The target is the epsilon subunit of DNA polymerase III from Pseudomonadota, the proofreading exonuclease of bacterial replication. Its sequence is: MADRIAVIDFETTGMSPAQGARPTEIGVAMIEGGRIVARYQSLMNAGAWVPPFIEQLTGISNAMVRSAPPVAQVMAEAAEFIGEAPLLAHNAAFDSKFWDAELGLLGRRRSRDFACSLLLSRRLLPEAPSHKLGNLNRWVGLPSTGQAHRALADAEMAANLTLHLQALLWERHDIRADHDYLCGLQKLSAAKVRALLRASV

The binder is an 86-residue minibinder that starts as: PPELTPDDRRVRAALEELAADPDLRRRAADPEGGAQAVTAAIYKATAGINQESPASQELLKDHFRRMIPGMPEAEIDDFVDFIFNH

Predicted starting complex, target first:
């Protein structure tokens, strides 16, 4: 179980839990040993309204949410699936708010940090014309993950990107980047990362 | 301050067009859905434009301040972050 990273993506009814937004779908891609080894996906019913602009953006309707398992059940299942694995998301500031808020409703607190592939890719791939997940995956040449379950597809894209960044650190800089290393790297300024990586080559 | 990129200028132009739309200004004044209306309009108007730069992010925040006077900064941050991710 060492070296596992749980890559999370949420679809939601809005921008933040502080403003009443709730999750509608979760995808989790577990990476270990250089590959995705397991996947979890579910729609979920928090009883929250899906505004028309969110439905248009995500493809998740109020009818789909009404037919989904209860949010508490899905969040408990996702937490069990993740176990003690450390966490990652693309723009983790967004997903961590939802993870923490929903876990808190179960009387639980997150014990592991979120690494953020957005912050990491800005430091490690500064030449990319866009750091939005889909654009970045295409620019790097990573595989398409499909459209059937948007949260899982996005979690898989972020997982593939993370594997790519770990491989880049190994191949260019002789660094075996585990989750702790990634969390540390994303906290440094871009200039400090450049200096660190120049010294390691 | 850094010079605006071509994408930053496209974002600015899109936001100026939205600010001139009297229908959007009317909808933005609605306390029950104005922020969502402004957000939806930005998302559509900047589709295919790279708004990721710090300058573009500030342009988006200034647009919320202009369209919804008095909107809390933390709320503006949440809406801009949402646009960036979607």
């Amino acid at each position: 179980m060492a070296d596992r990273i749980a890559v999370i993506d949420f679809e939601t009814t809005g921008m933040s839990p502080a403003q009443g937004a709730r999750p509608t779908e979760i995808g989790v891609a577990m990476i270990e040993g250089g590959r995705i080894v397991a996947r979890y996906q579910s729609l979920m019913n928090a009883g929250a309204w899906v505004p028309p602009f969110i439905e248009q953006l995500t493809g998740i309707s109020n009818a789909m949410v009404r037919s989904a398992p209860p949010v508490a059940q899905v969040m408990a299942e996702a937490a069990e699936f993740i176990g003690e694995a450390p966490l990652l998301a693309h723009n983790a500031a967004f997903d961590s708010k939802f993870w923490d808020a929903e876990l808190g409703l179960l009387g639980r607190r997150r014990s592991r940090d979120f690494a953020c592939s957005l912050l990491l890719s800005r430091r490690l791939l500064p030449e990319a014309p866009s750091h939005k997940l889909g654009n970045l995956n295409r620019w790097v040449g990573l595989p398409s993950t499909g459209q059937a379950h948007r949260a899982l597809a996005d979690a898989e894209m972020a997982a593939n990107l993370t594997l790519h960044l770990q491989a880049l650190l190994w191949e260019r800089h002789d660094i075996r980047a585990d989750h702790d290393y990634l969390c540390g790297l994303q906290k440094l300024s871009a200039a400090k990362v450049r200096a660190l990586l120049r010294a390691s080559v | 301050p850094p010079e605006l990129t071509p994408d930053d200028r496209r974002v600015r132009a899109a936001l100026e067009e939205l600010a001139a739309d009297p229908d959007l200004r009317r909808r933005a004044a609605d306390p029950e859905g104005g922020a969502q209306a402004v957000t939806a309009a930005i998302y559509k108007a900047t589709a295919g434009i790279n708004q990721e730069s710090p300058a573009s992010q500030e342009l988006l925040k200034d647009h919320f301040r202009r369209m919804i006077p008095g909107m809390p900064e933390a709320e503006i941050d949440d809406f801009v972050d949402f646009i960036f991710n979607h």

The site on the target combines a hydrophobic patch (M15, F53, I54, L57 and F94) with polar loops around S16 and from P129 to K132. The binder meets it with helices 3 and 5, a loop containing residues 50 to 52, and its C-terminus. All structures and outcomes here come from computation, and none from an experiment. Each mutant is made from, and compared with, the best design so far, called the baseline.

The first mutant combines Y43M and D78L. In the binder, Y43 of helix 3 rests against target L57, while D78 of helix 5 hydrogen bonds to target S16 and Q19 and forms a salt bridge with target K97. This variant is predicted to bind far less tightly than the baseline. It cannot be placed reliably on the target, and the blame cannot be divided between the substitutions.

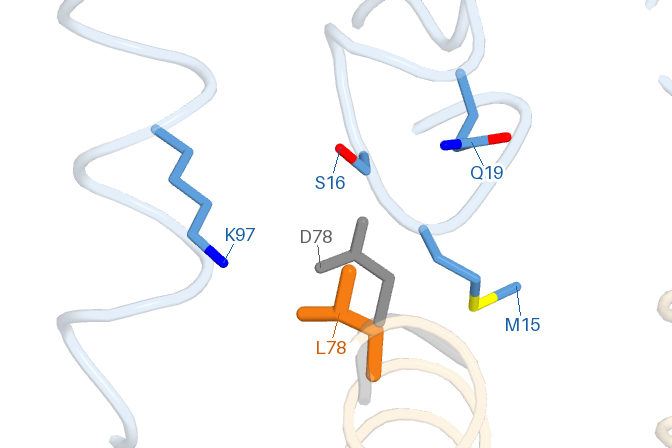
D78L beside target S16, Q19 and K97, with the old side chain in gray, the new one in orange and target residues in blue. Throughout, dashed lines are the polar contacts of just the one model drawn; the text goes by what most predictions agree on, which may be fewer bonds.

D78Y alone replaces the same aspartate, the partner of target S16, Q19 and K97. It would seem from the modelling that this leaves affinity lower. No dependable binding mode emerges. Tyrosine can hydrogen bond, but it is uncharged and probably too large to stand in for a short carboxylate.

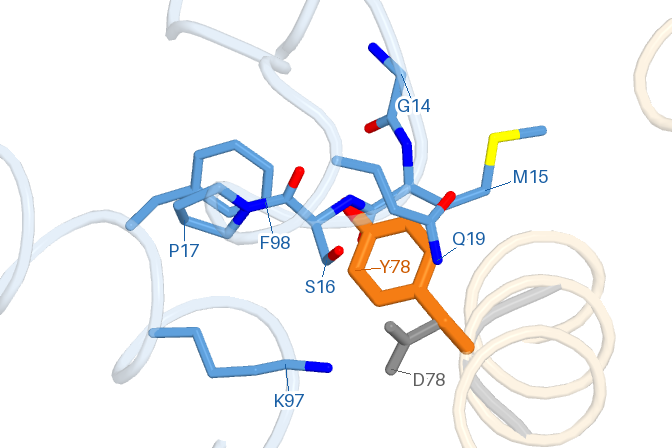
D78Y with target S16, Q19 and K97.

The next mutant pairs E52I with H86A. Binder loop residue E52 lies along target S130, H131 and K132, hydrogen bonding to S130 and the H131 backbone, and the binder's terminal H86 touches target L57 and F94. Should the binder carry both, its predicted affinity falls sharply. The arrangement of the complex becomes uncertain, and lost hydrogen bonds, lost packing or both could be responsible.

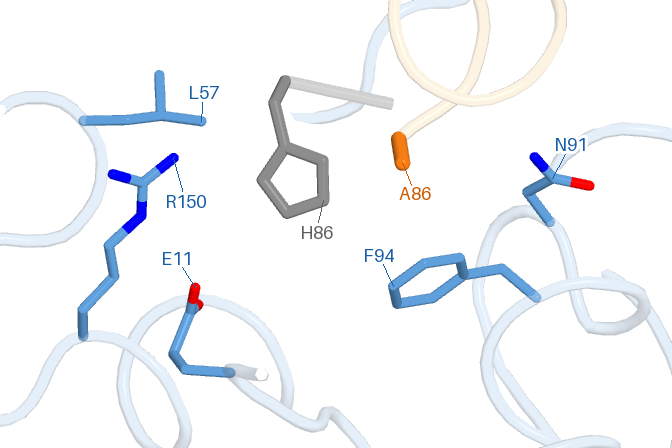
H86A with target L57, N91 and F94.

E52W changes only the glutamate lying against target S130 to K132. Assuming the binder acquires it, the complex is expected to be far less stable. Again no placement is trustworthy. A bulky indole plausibly fits this polar loop poorly. The starting design remains the baseline.

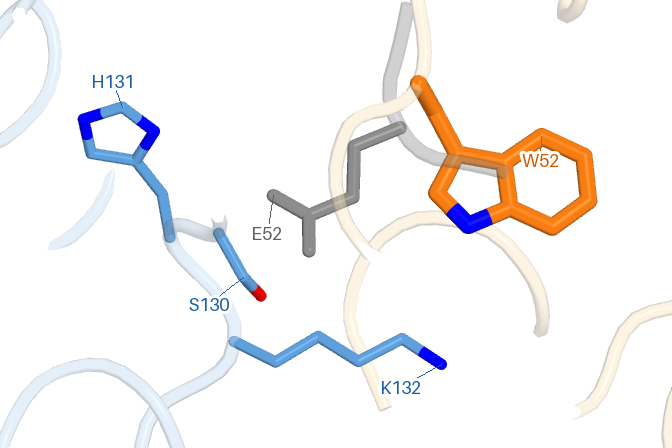
E52W with target S130, H131 and K132.

F79H alters a helix 5 phenylalanine that leans on target M15. With this substitution, the binder may well bind far more avidly, according to the prediction. Histidine keeps the M15 contact and adds a hydrogen bond to target Q19. Binder E52 also shifts from target S130 to a salt bridge with target R122 and a further hydrogen bond to target H131. A polar ring seems to suit the boundary between hydrophobic and polar surface. F79H enters the baseline.

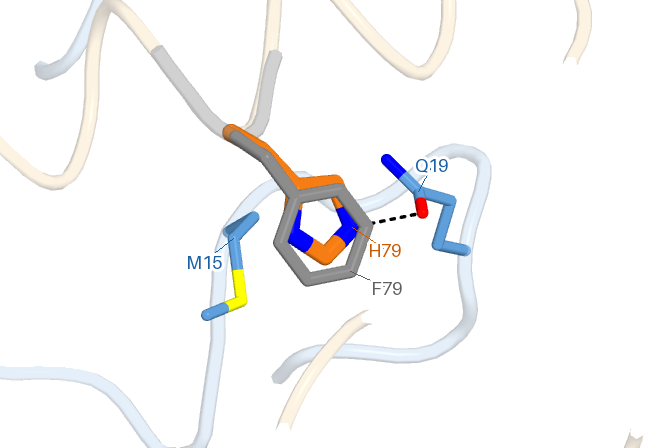
F79H with target M15 and Q19.

A40W and E52N come together. A40, in binder helix 3, touches target F53, and E52 now engages target R122 and H131. The computed outcome for engagement of the target is a large loss. W40 contacts target F53 and hydrogen bonds to target Q56, but N52 only grazes R122. The vanished salt bridge and the added bulk at position 40 are both plausible causes.

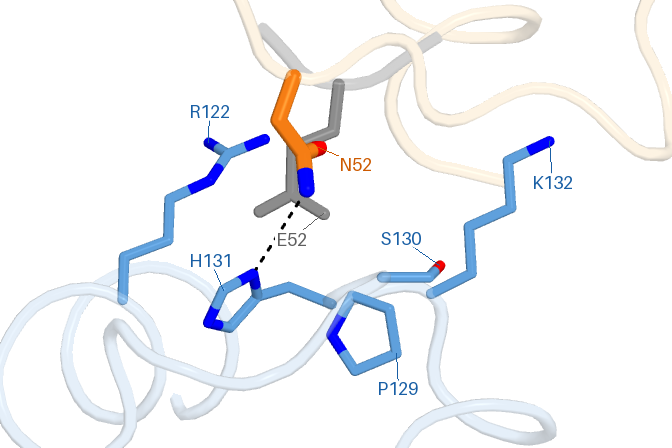
E52N with target R122, S130 and H131.

A40L, by itself, enlarges the alanine facing target F53. The A40L variant should, by computation, bind far less tightly than the baseline. Leucine still touches F53, so the contacts do not explain the drop. One possibility is that helix 3 needs a small residue here to sit properly.

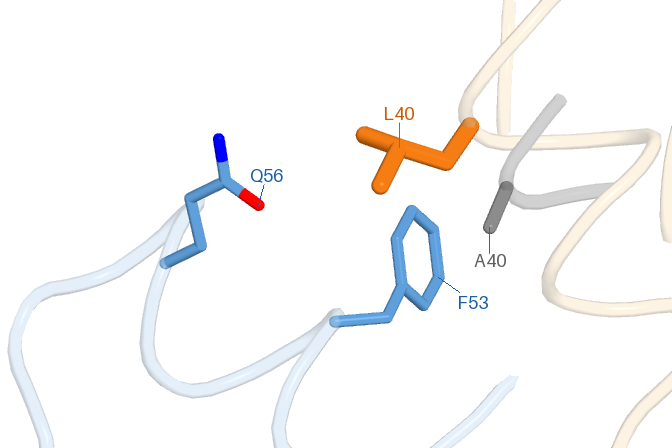
A40L with target F53 and Q56.

T39L and H79Q replace binder residues in helices 3 and 5 that both touch target M15, with H79 also bonding to target Q19. It would seem that the pair leaves predicted affinity much lower. L39 reaches target F53 as well as M15. Q79 keeps M15 but lacks the Q19 bond, and binder E52 slips from target R122 back to S130. Losing the histidine may be the cause, though this mutant cannot clear T39L.

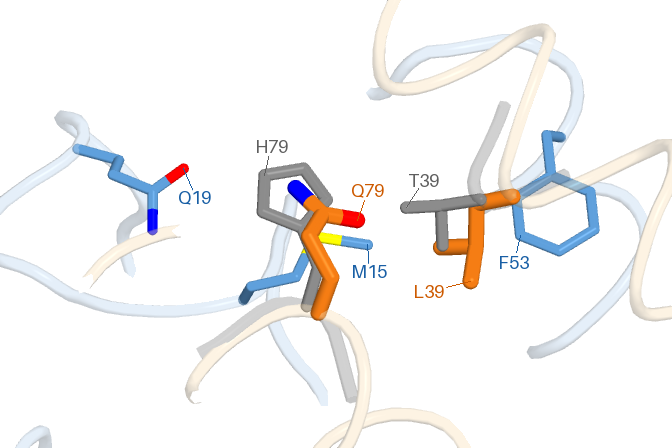
H79Q and T39L with target M15, Q19 and F53.

Another mutant joins E52L to H86Y, replacing the glutamate held by target R122 and H131 and the histidine beside target L57 and F94. Should the binder carry these, its modelled affinity holds roughly steady. L52 makes no lasting contact and binder H79 loses its bond to target Q19, whereas Y86 hydrogen bonds to target E11 and H149 and lies against target L57 and H149. The tyrosine may offset the losses, but neither substitution is tested alone. Neither is carried forward.

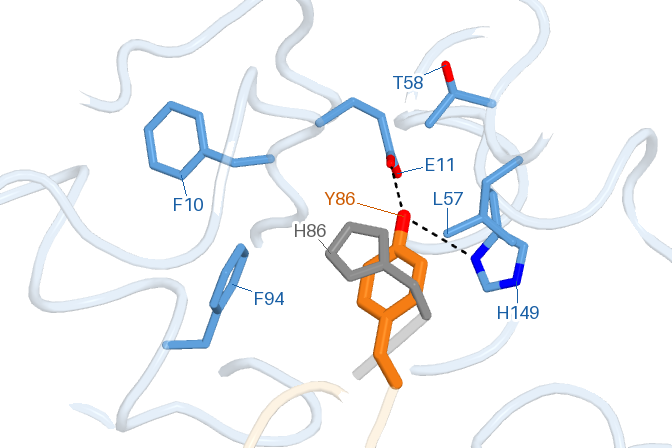
H86Y with target E11, L57 and H149.

H79V removes the ring that touches target M15 and bonds to target Q19. Assuming the binder acquires it, the complex is predicted to be much less stable. Valine retains only the M15 contact, and binder E52 again leaves target R122. Phenylalanine, glutamine and valine all touch M15, so histidine's advantage probably lies in the Q19 bond, the accompanying position of E52, or both.

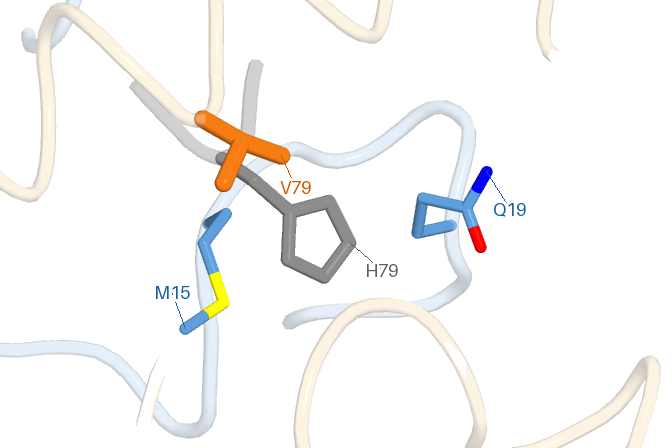
H79V with target M15 and Q19.

Y43Q is next combined with N50Y. In the baseline, Y43 covers target F53 and L57, and loop residue N50 hydrogen bonds to the backbone of target P129. With both substitutions, the binder is expected to bind far less avidly. Q43 scarcely reaches the hydrophobic patch, Y50 trades the hydrogen bond for packing against target P129 and S130, and helix 3 loses contacts with target M15 and P51. Both mutants lacking Y43 fare badly, which suggests that its ring matters, although each carries a second substitution.

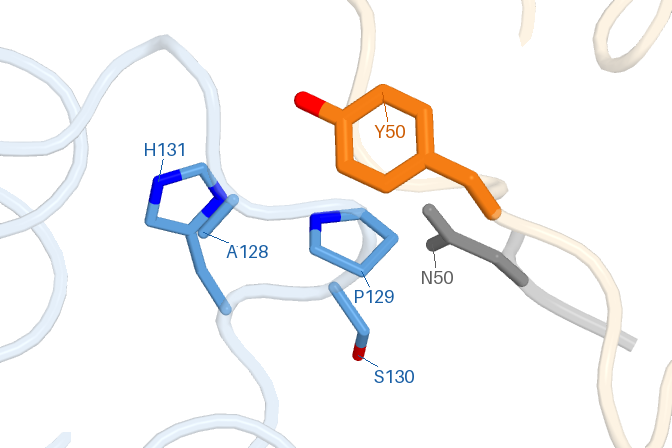
N50Y with target P129 and S130.

E75F replaces a helix 5 glutamate that rests on target Q19. The predicted outcome for engagement of the target is an improvement. F75 contacts target A18 as well as Q19. The glutamate has no salt bridge across the interface to lose, so a ring probably covers more of this loop at little cost. E75F joins F79H in the baseline.

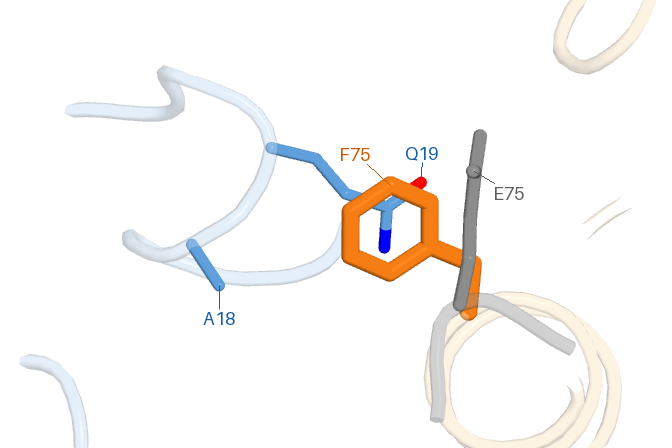
E75F with target A18 and Q19.

F84V shrinks a residue near the end of binder helix 5 that lies against target L118 and K132. The F84V variant is predicted to bind about as well as the baseline. Valine only brushes target R122 and K132, but the backbone of binder I83 now bonds to K132, and binder N85 touches L118 and bonds to R122. These gains may balance the missing ring and some lost packing on target M15, I54 and L57. The baseline is unchanged.

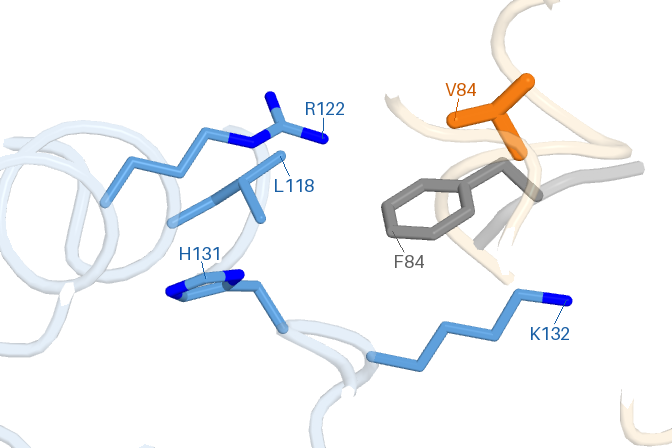
F84V with target L118, R122 and K132.

D78Y is now tried in this baseline, where the aspartate still pairs with target S16, Q19 and K97. It would seem that the substitution leaves computed affinity far lower. No reliable binding geometry is found, which suggests that H79 and F75 cannot make up for the aspartate's polar network.

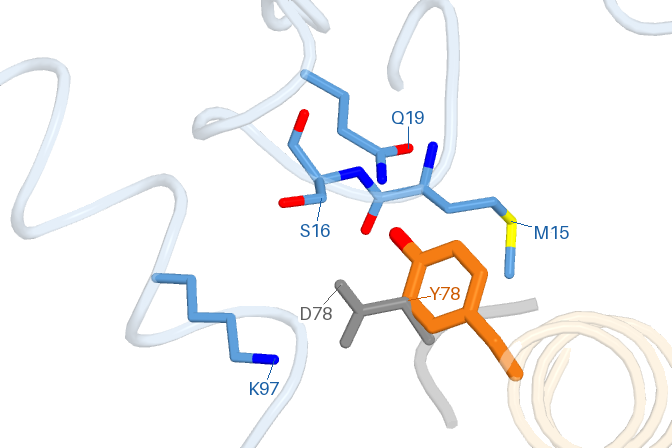
D78Y with target M15, S16, Q19 and K97.

Q36M is paired with F84V. Q36, in binder helix 3, touches target P51, and F84 contacts target L118 and K132. Should the binder carry both, its predicted affinity rises. M36 spreads across target M15, P51, F53 and I54, while V84 and its neighbours behave as in the single mutant. Since F84V alone makes little difference in the same baseline, the gain most likely comes from methionine, whose flexible, nonpolar chain suits the hydrophobic patch. Both substitutions are kept.

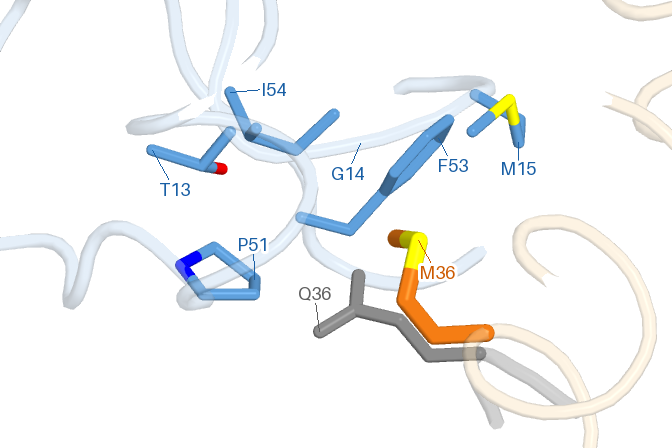
Q36M with target M15, P51, F53 and I54.

The best design overall carries Q36M, E75F, H79 in place of F79, and F84V. Its interface is modelled with confidence, and it is predicted to bind far more tightly than the start. Its sequence is: PPELTPDDRRVRAALEELAADPDLRRRAADPEGGAMAVTAAIYKATAGINQESPASQELLKDHFRRMIPGMPEAFIDDHVDFIVNH

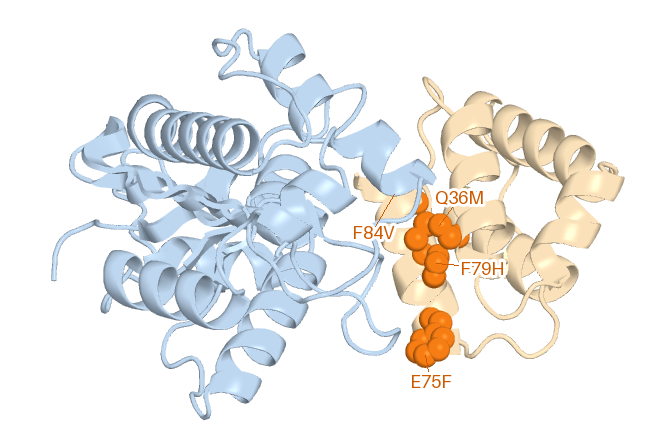
The whole final complex, with the target in pale blue, the binder in pale orange and the side chains that differ from the start as orange spheres.

Against this target, the predictions favor a binder that covers the hydrophobic patch and meets its polar rim with well-placed hydrogen bonds. For the patch, that means methionine at binder position 36, a small alanine at 40, and probably the aromatic Y43 and F82, though the case for F82 rests on contacts alone. Along the target loop from M15 to Q19, they favor a nonpolar ring at binder position 75, histidine at 79, and aspartate at 78, which also pairs with target K97. Glutamate at binder position 52 suits target R122 and H131, and its replacement is tolerated only in the mutant combining E52L with H86Y. Position 84 accepts phenylalanine or valine. The changes to avoid in the binder are added bulk at 40, tryptophan at 52, a larger uncharged residue at 78, and a side chain at 79 that touches target M15 without bonding to target Q19.